Minibinder against a LysR substrate-binding domain-containing protein

The target was a LysR substrate-binding domain-containing protein from Bacteria, and the binder was a 76-residue minibinder.

Target sequence: MVLEQVDTLVATGRSIGRGETGHLSVGFCTSISAGNLRTTLLDFRTRFPRIELAIAERPRTLLMNALRSGTLDVLIVTSDTPSSDNKTLRVWSERVLVALPEDHPLAARDAVYWTDLRDETVLLSHHDSSREFEDLIISKFVSTDDRPKIDRHDVSRSMIKGLVSMKLGISLVMESDMGASFAGLKYRELRDGTGSSHIGFSAHWCADNENPALNRFLEMLAERYSSPSLGD

Starting binder sequence, the first reference: SGEILRRIEEAMAEVQAVLNPYARRAERARRRYERSGSEDDREAWLILRDRHLRNRRRYLGEFGAQLARIARLLAQ

Both the structures and the binding calls described here came from computation; nothing was measured in the laboratory.

The first candidate carried a Y to W substitution at position 22 of the binder, in the second half of helix 1. In the starting design, Y22 lay against the target's H23 and N211 and hydrogen-bonded to N211 and to the backbone of H23. The candidate was predicted to bind better than the starting design, and it became the reference. W22 kept only light contact with H23 and N211, and both hydrogen bonds were gone. Nearby, binder R25 picked up a hydrogen bond to the target's N209. The contacts at position 22 do not account for the gain; at most they suggest that a broad aromatic ring can serve here without the tyrosine's hydroxyl.

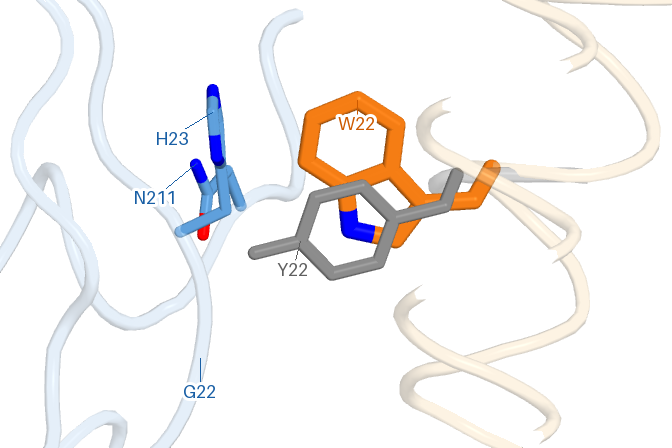
Close-up of Y22W, with the old side chain in gray, the new one in orange and the target's G22, H23 and N211 in blue. Here and below, any dashes link polar atoms that lie close in one sampled model; the text follows the consensus of the predictions, so the two can differ.

Next came V to Q at position 15, midway along helix 1. V15 touched the target's G13 and I16 only lightly. The predicted loss was large, and the reference stayed as it was. Q15 made no lasting contact with the target, and R25 lost its hydrogen bond to N209. A likely reason is that a polar amide is a poor substitute for a small greasy side chain beside an isoleucine.

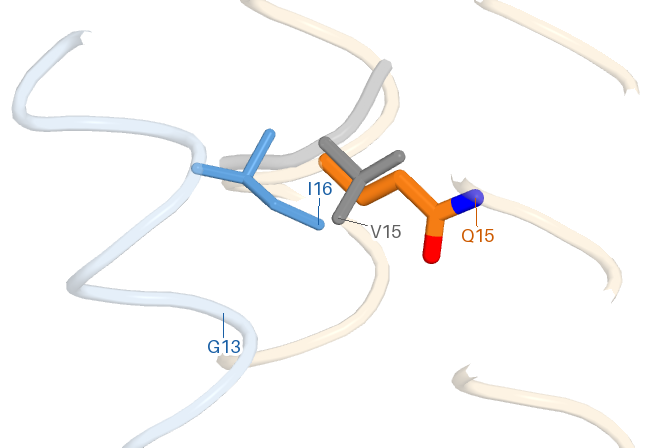
Close-up of V15Q, with the target's G13 and I16.

The following candidate changed E to Q at position 14, one residue earlier on helix 1. E14 rested against the target's G13 and R14. By the score, the two designs were level, and the substitution was not carried forward. Q14 held the same two neighbors and added a hydrogen bond to the backbone of R14. Since the side chain had lost its negative charge at no visible cost, attraction between E14 and the positively charged R14 was probably worth little.

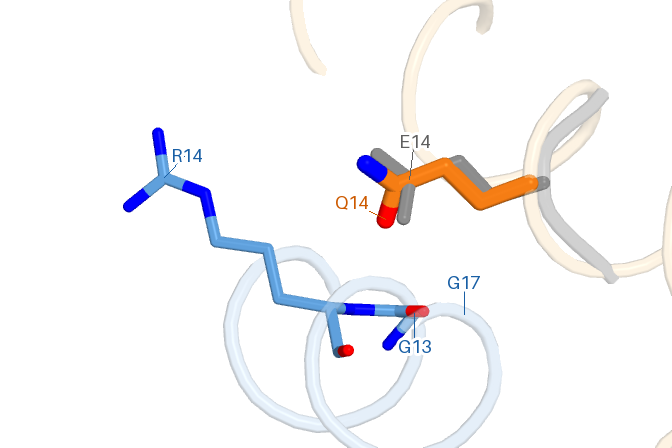
Close-up of E14Q, with the target's G13, R14 and G17.

At position 25, further along helix 1, R was replaced by H. R25 had been busy: it lay against the target's G70, formed a salt bridge with D73 and hydrogen-bonded to N209. The candidate was inferior to the reference by the score and was set aside. H25 only grazed D208, N209 and E210, on the target's other loop, and no longer reached G70 or D73. The smaller side chain probably gave up more contact than it found.

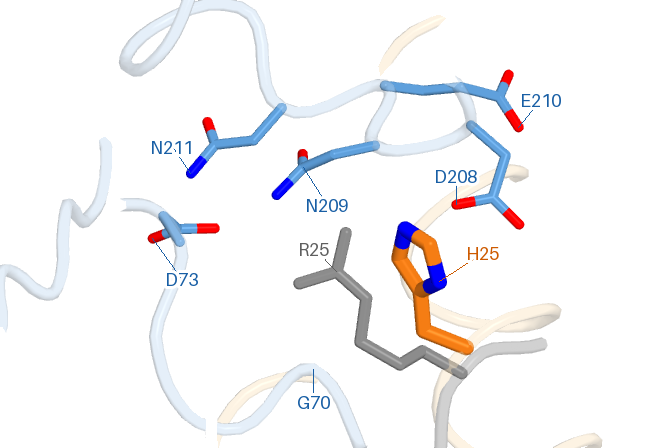
Close-up of R25H, with the target's G70, D73, D208, N209, E210 and N211.

V to F at position 18 was the next substitution, again on helix 1. V18 sat against the target's I16 and P212, a small greasy patch. The larger side chain was predicted to bind more weakly, so V18 stayed. F18 still touched I16 and P212 and reached G22 as well, so the contacts alone do not explain the loss. One possibility is that the ring was simply too bulky for the space that valine had filled.

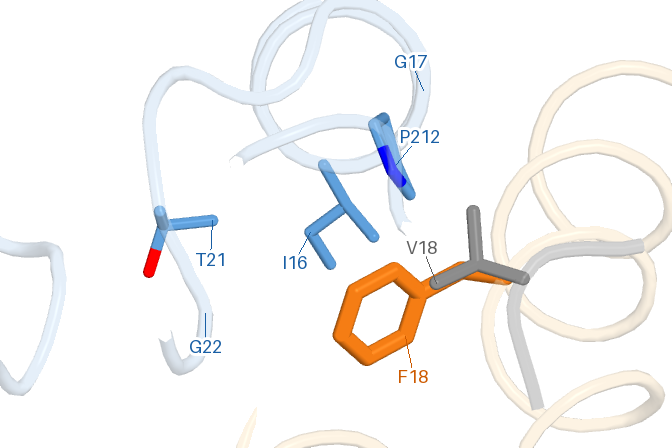
Close-up of V18F, with the target's I16, G17, T21, G22 and P212.

Position 14 was then revisited, this time with E to I. In the reference, E14 still lay against the target's G13 and R14. The candidate outperformed the reference in silico and replaced it. I14 made only slight contact with G13, R14 and G17, and binder R58 lost its contact with the target's E52. The contact list therefore offers no clear source for the gain, though it fits the earlier sign that a negative charge was not needed here.

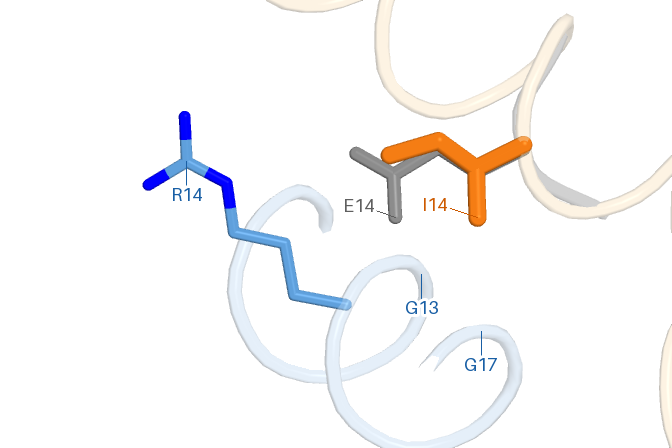
Close-up of E14I, with the target's G13, R14 and G17.

Near the end of helix 2, R was changed to M at position 69. R69 hydrogen-bonded to the target's Q5 and lay along it. The prediction barely moved, and the reference was kept. M69 still covered Q5 but without the hydrogen bond, while binder L73 gained contact with the target's M1. The hydrogen bond was probably worth little, or was offset by the greasier side chain.

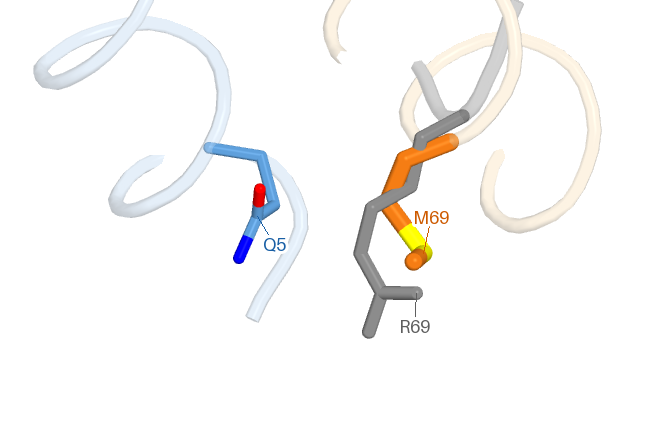
Close-up of R69M, with the target's Q5.

The next candidate took F to M at position 63, in the middle of helix 2, where F63 pressed against the target's L9. It was predicted to bind more tightly than the reference and took its place. M63 stayed on L9 and also met T12 and G13. Methionine is slimmer and more flexible than phenylalanine, which may have let it follow this stretch of the target more closely. The gain came even though binder Q66 and R69 each lost a hydrogen bond, to T12 and Q5 respectively.

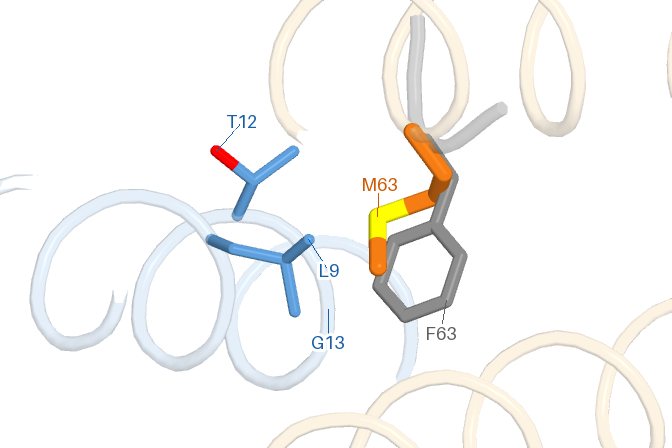
Close-up of F63M, with the target's L9, T12 and G13.

On the first half of helix 2, R was replaced by H at position 51. R51 hydrogen-bonded to the target's H23 and to the backbone of T71, and also lay against H23. The change brought a predicted loss, and R51 was retained. H51 found the backbone of G70 and the side of T71 but let go of H23. Binder W22 lost H23 too, and R25 swapped its salt bridge with D73 for one with D208. Histidine was probably too short to link both parts of the target as arginine had.

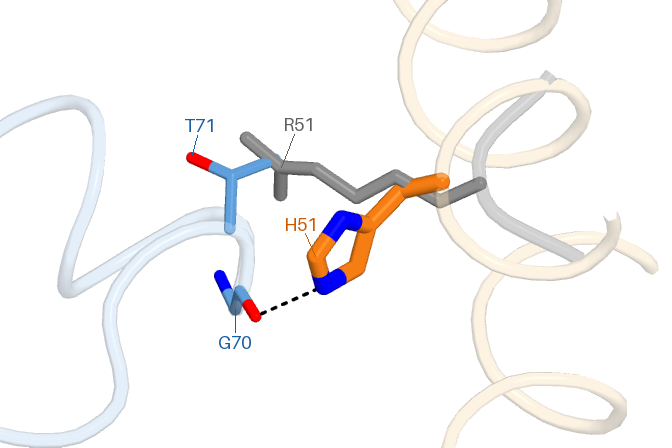
Close-up of R51H, with the old binder laid onto the new pose and the target's G70 and T71 drawn.

Three substitutions were then made together: V to L at position 15, R to A at position 54 and N in place of R at position 58. V15 touched the target's I16, R54 formed a salt bridge with E52, and R58 paired with E52 while hydrogen-bonding to the backbone of G22 and R50. The combination was predicted to bind far worse, and none of it was kept. All three new side chains were left without a stable partner on the target. Losing two positive charges near E52 is a plausible cause, but the shared result cannot be divided among the three changes.

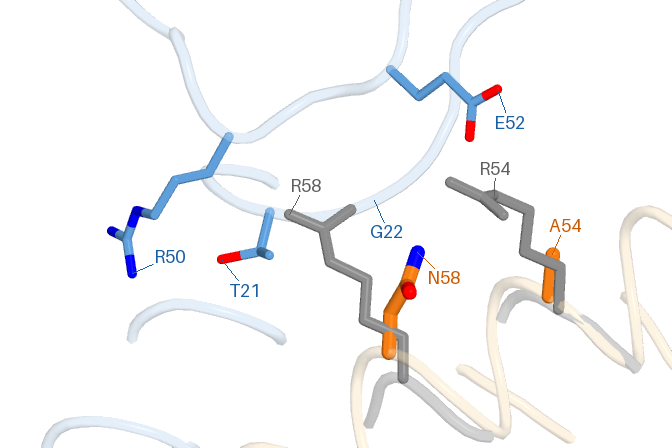
Close-up of R58N and R54A, with the target's T21, G22, R50 and E52.

At the far end of helix 2, L became F at position 74, where L74 lay against the target's V2. The outcome was a tie, and L74 remained. F74 rested on V2 just as leucine had. Both side chains are greasy, and this spot apparently accepts either.

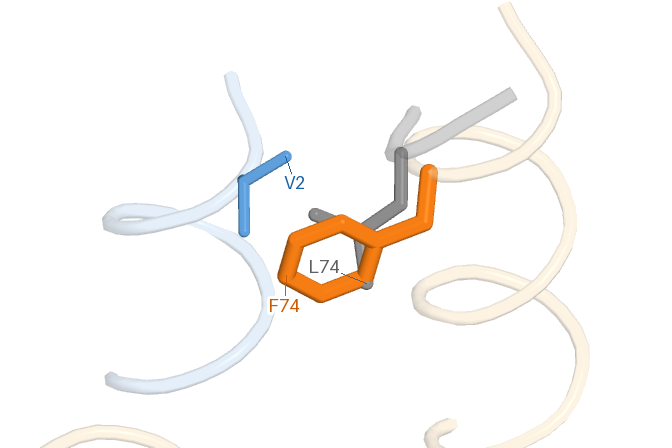
Close-up of L74F, with the target's V2.

Another triple followed: I to V at position 8, V to R at position 18 and L to E at position 48. In the reference, I8 lay on the target's L9, V18 on I16 and P212, and L48 on G70 and T71. The candidate was far inferior by the score and was dropped. The model could not place it reliably on the target, so there are no new contacts to interpret. Two of the changes put a charge where a greasy side chain had been, which is a likely source of trouble, though this candidate alone cannot show which change mattered.

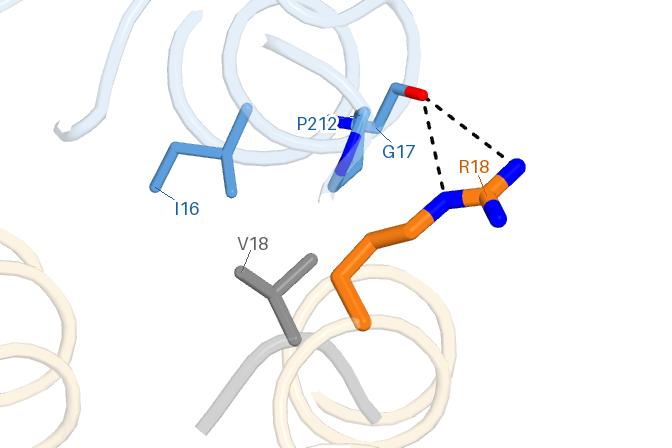
Close-up of V18R, with the target's I16, G17 and P212.

The I to V substitution at position 8 was next tried by itself. I8, near the start of helix 1, lay on the target's L9. Alone, it left the prediction essentially unchanged, and I8 stayed. V8 touched L9 only faintly, as expected of a shorter side chain. This makes I8V an unlikely cause of the triple's collapse and shifts suspicion to V18R, L48E or the two together.

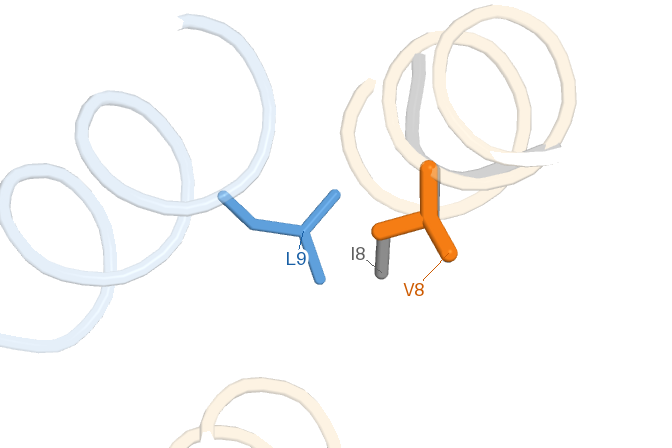
Close-up of I8V, with the target's L9.

Position 4, close to the start of helix 1, went from I to L. I4 nestled against the target's L3 and V6. The candidate matched the reference, which was left in place. L4 kept both neighbors, and binder I8 gained contact with V6. The two side chains are equally greasy and alike in size, so a similar result is unsurprising.

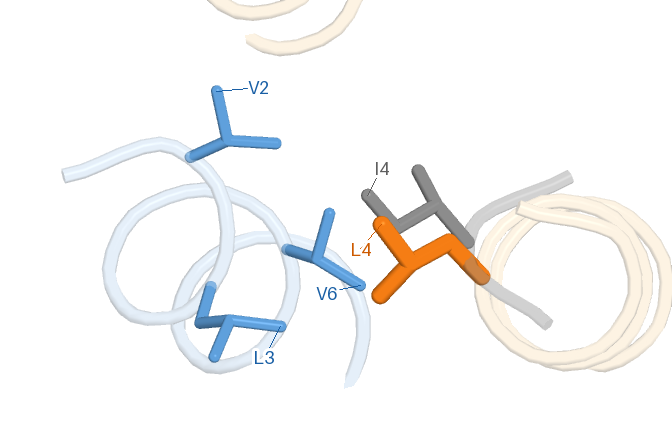
Close-up of I4L, with the target's V2, L3 and V6.

The next candidate combined P to G at position 21, R to L at position 25 and N to L at position 55. P21 lay against the target's E210. R25 hydrogen-bonded to N209 and the backbone of G70 and held a salt bridge with D73, while N55, on helix 2, just brushed H23. Together the changes were predicted to improve binding, and the candidate became the reference. G21 scarcely met E210, but L25 lay against G70 and L55 against both G22 and H23. Binder R28 also formed a salt bridge with D208. The added greasy contact may have outweighed the polar links lost at position 25, although no single change can claim the gain.

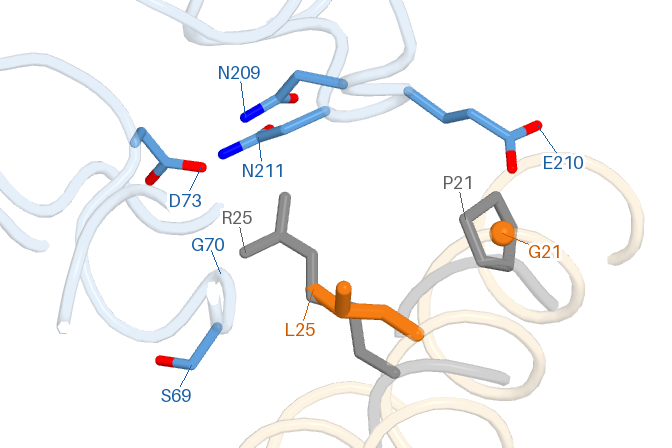
Close-up of R25L and P21G, with the target's S69, G70, D73, N209, E210 and N211.

Another set of three paired I to K at position 8 with Q to E at position 66 and I to L at position 70. I8 and Q66 both lay on the target's L9, and I70 touched Q5, V6 and L9. The candidate neither gained nor lost ground by the score, and the reference stood. K8 remained on L9, perhaps through the carbon-rich part of its chain. E66 kept L9 and hydrogen-bonded to Q5 through both its backbone and its side chain, whereas L70 no longer reached L9. Small gains and losses may have canceled out, but the combination hides them.

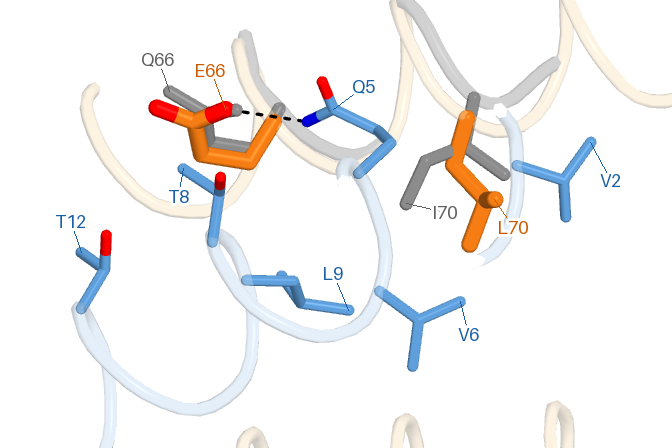
Close-up of Q66E and I70L, with the target's V2, Q5, V6, T8, L9 and T12.

The best design overall was therefore the one carrying Y22W, E14I, F63M, P21G, R25L and N55L. It was predicted to bind far better than the starting design, with a confidently modelled interface.

Final binder sequence: SGEILRRIEEAMAIVQAVLNGWARLAERARRRYERSGSEDDREAWLILRDRHLRLRRRYLGEMGAQLARIARLLAQ

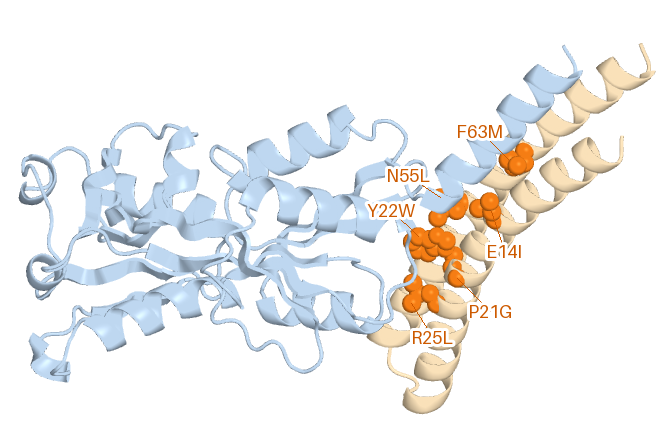
The whole final complex, with the target in pale blue, the binder in pale orange and the side chains that differ from the start as orange spheres.

The predictions favor a binder that lays two helices along the target's first helix and supports them with charged contacts at the edges. Along the greasy face formed by the target's V2, L3, V6 and L9, binder positions 4, 8, 70 and 74 call for greasy side chains, but their exact shape seems to matter little. Position 63 favored a flexible methionine over phenylalanine. Position 18 is best kept as a small valine: phenylalanine was worse, and arginine appeared only in a failed combination. Position 15 also suits valine. Glutamine there was much worse, while leucine was tested only alongside the loss of two arginines.

At the edges, R51 looks valuable for joining H23 to T71, and histidine did not replace it. R54 and R58 lie near E52 and R50, and removing both, together with a change at position 15, was costly. The salt bridges from R7 to D7 and from R24 to E210 fit the charges well but were never tested. Tryptophan was favored at position 22 and isoleucine at position 14, for reasons the contacts leave open. Leucine at positions 25 and 55 looks promising, though only as part of a set, and histidine at position 25 is best avoided. So, with less certainty, are charges at positions 18 and 48, where the target offers mostly greasy or uncharged surface.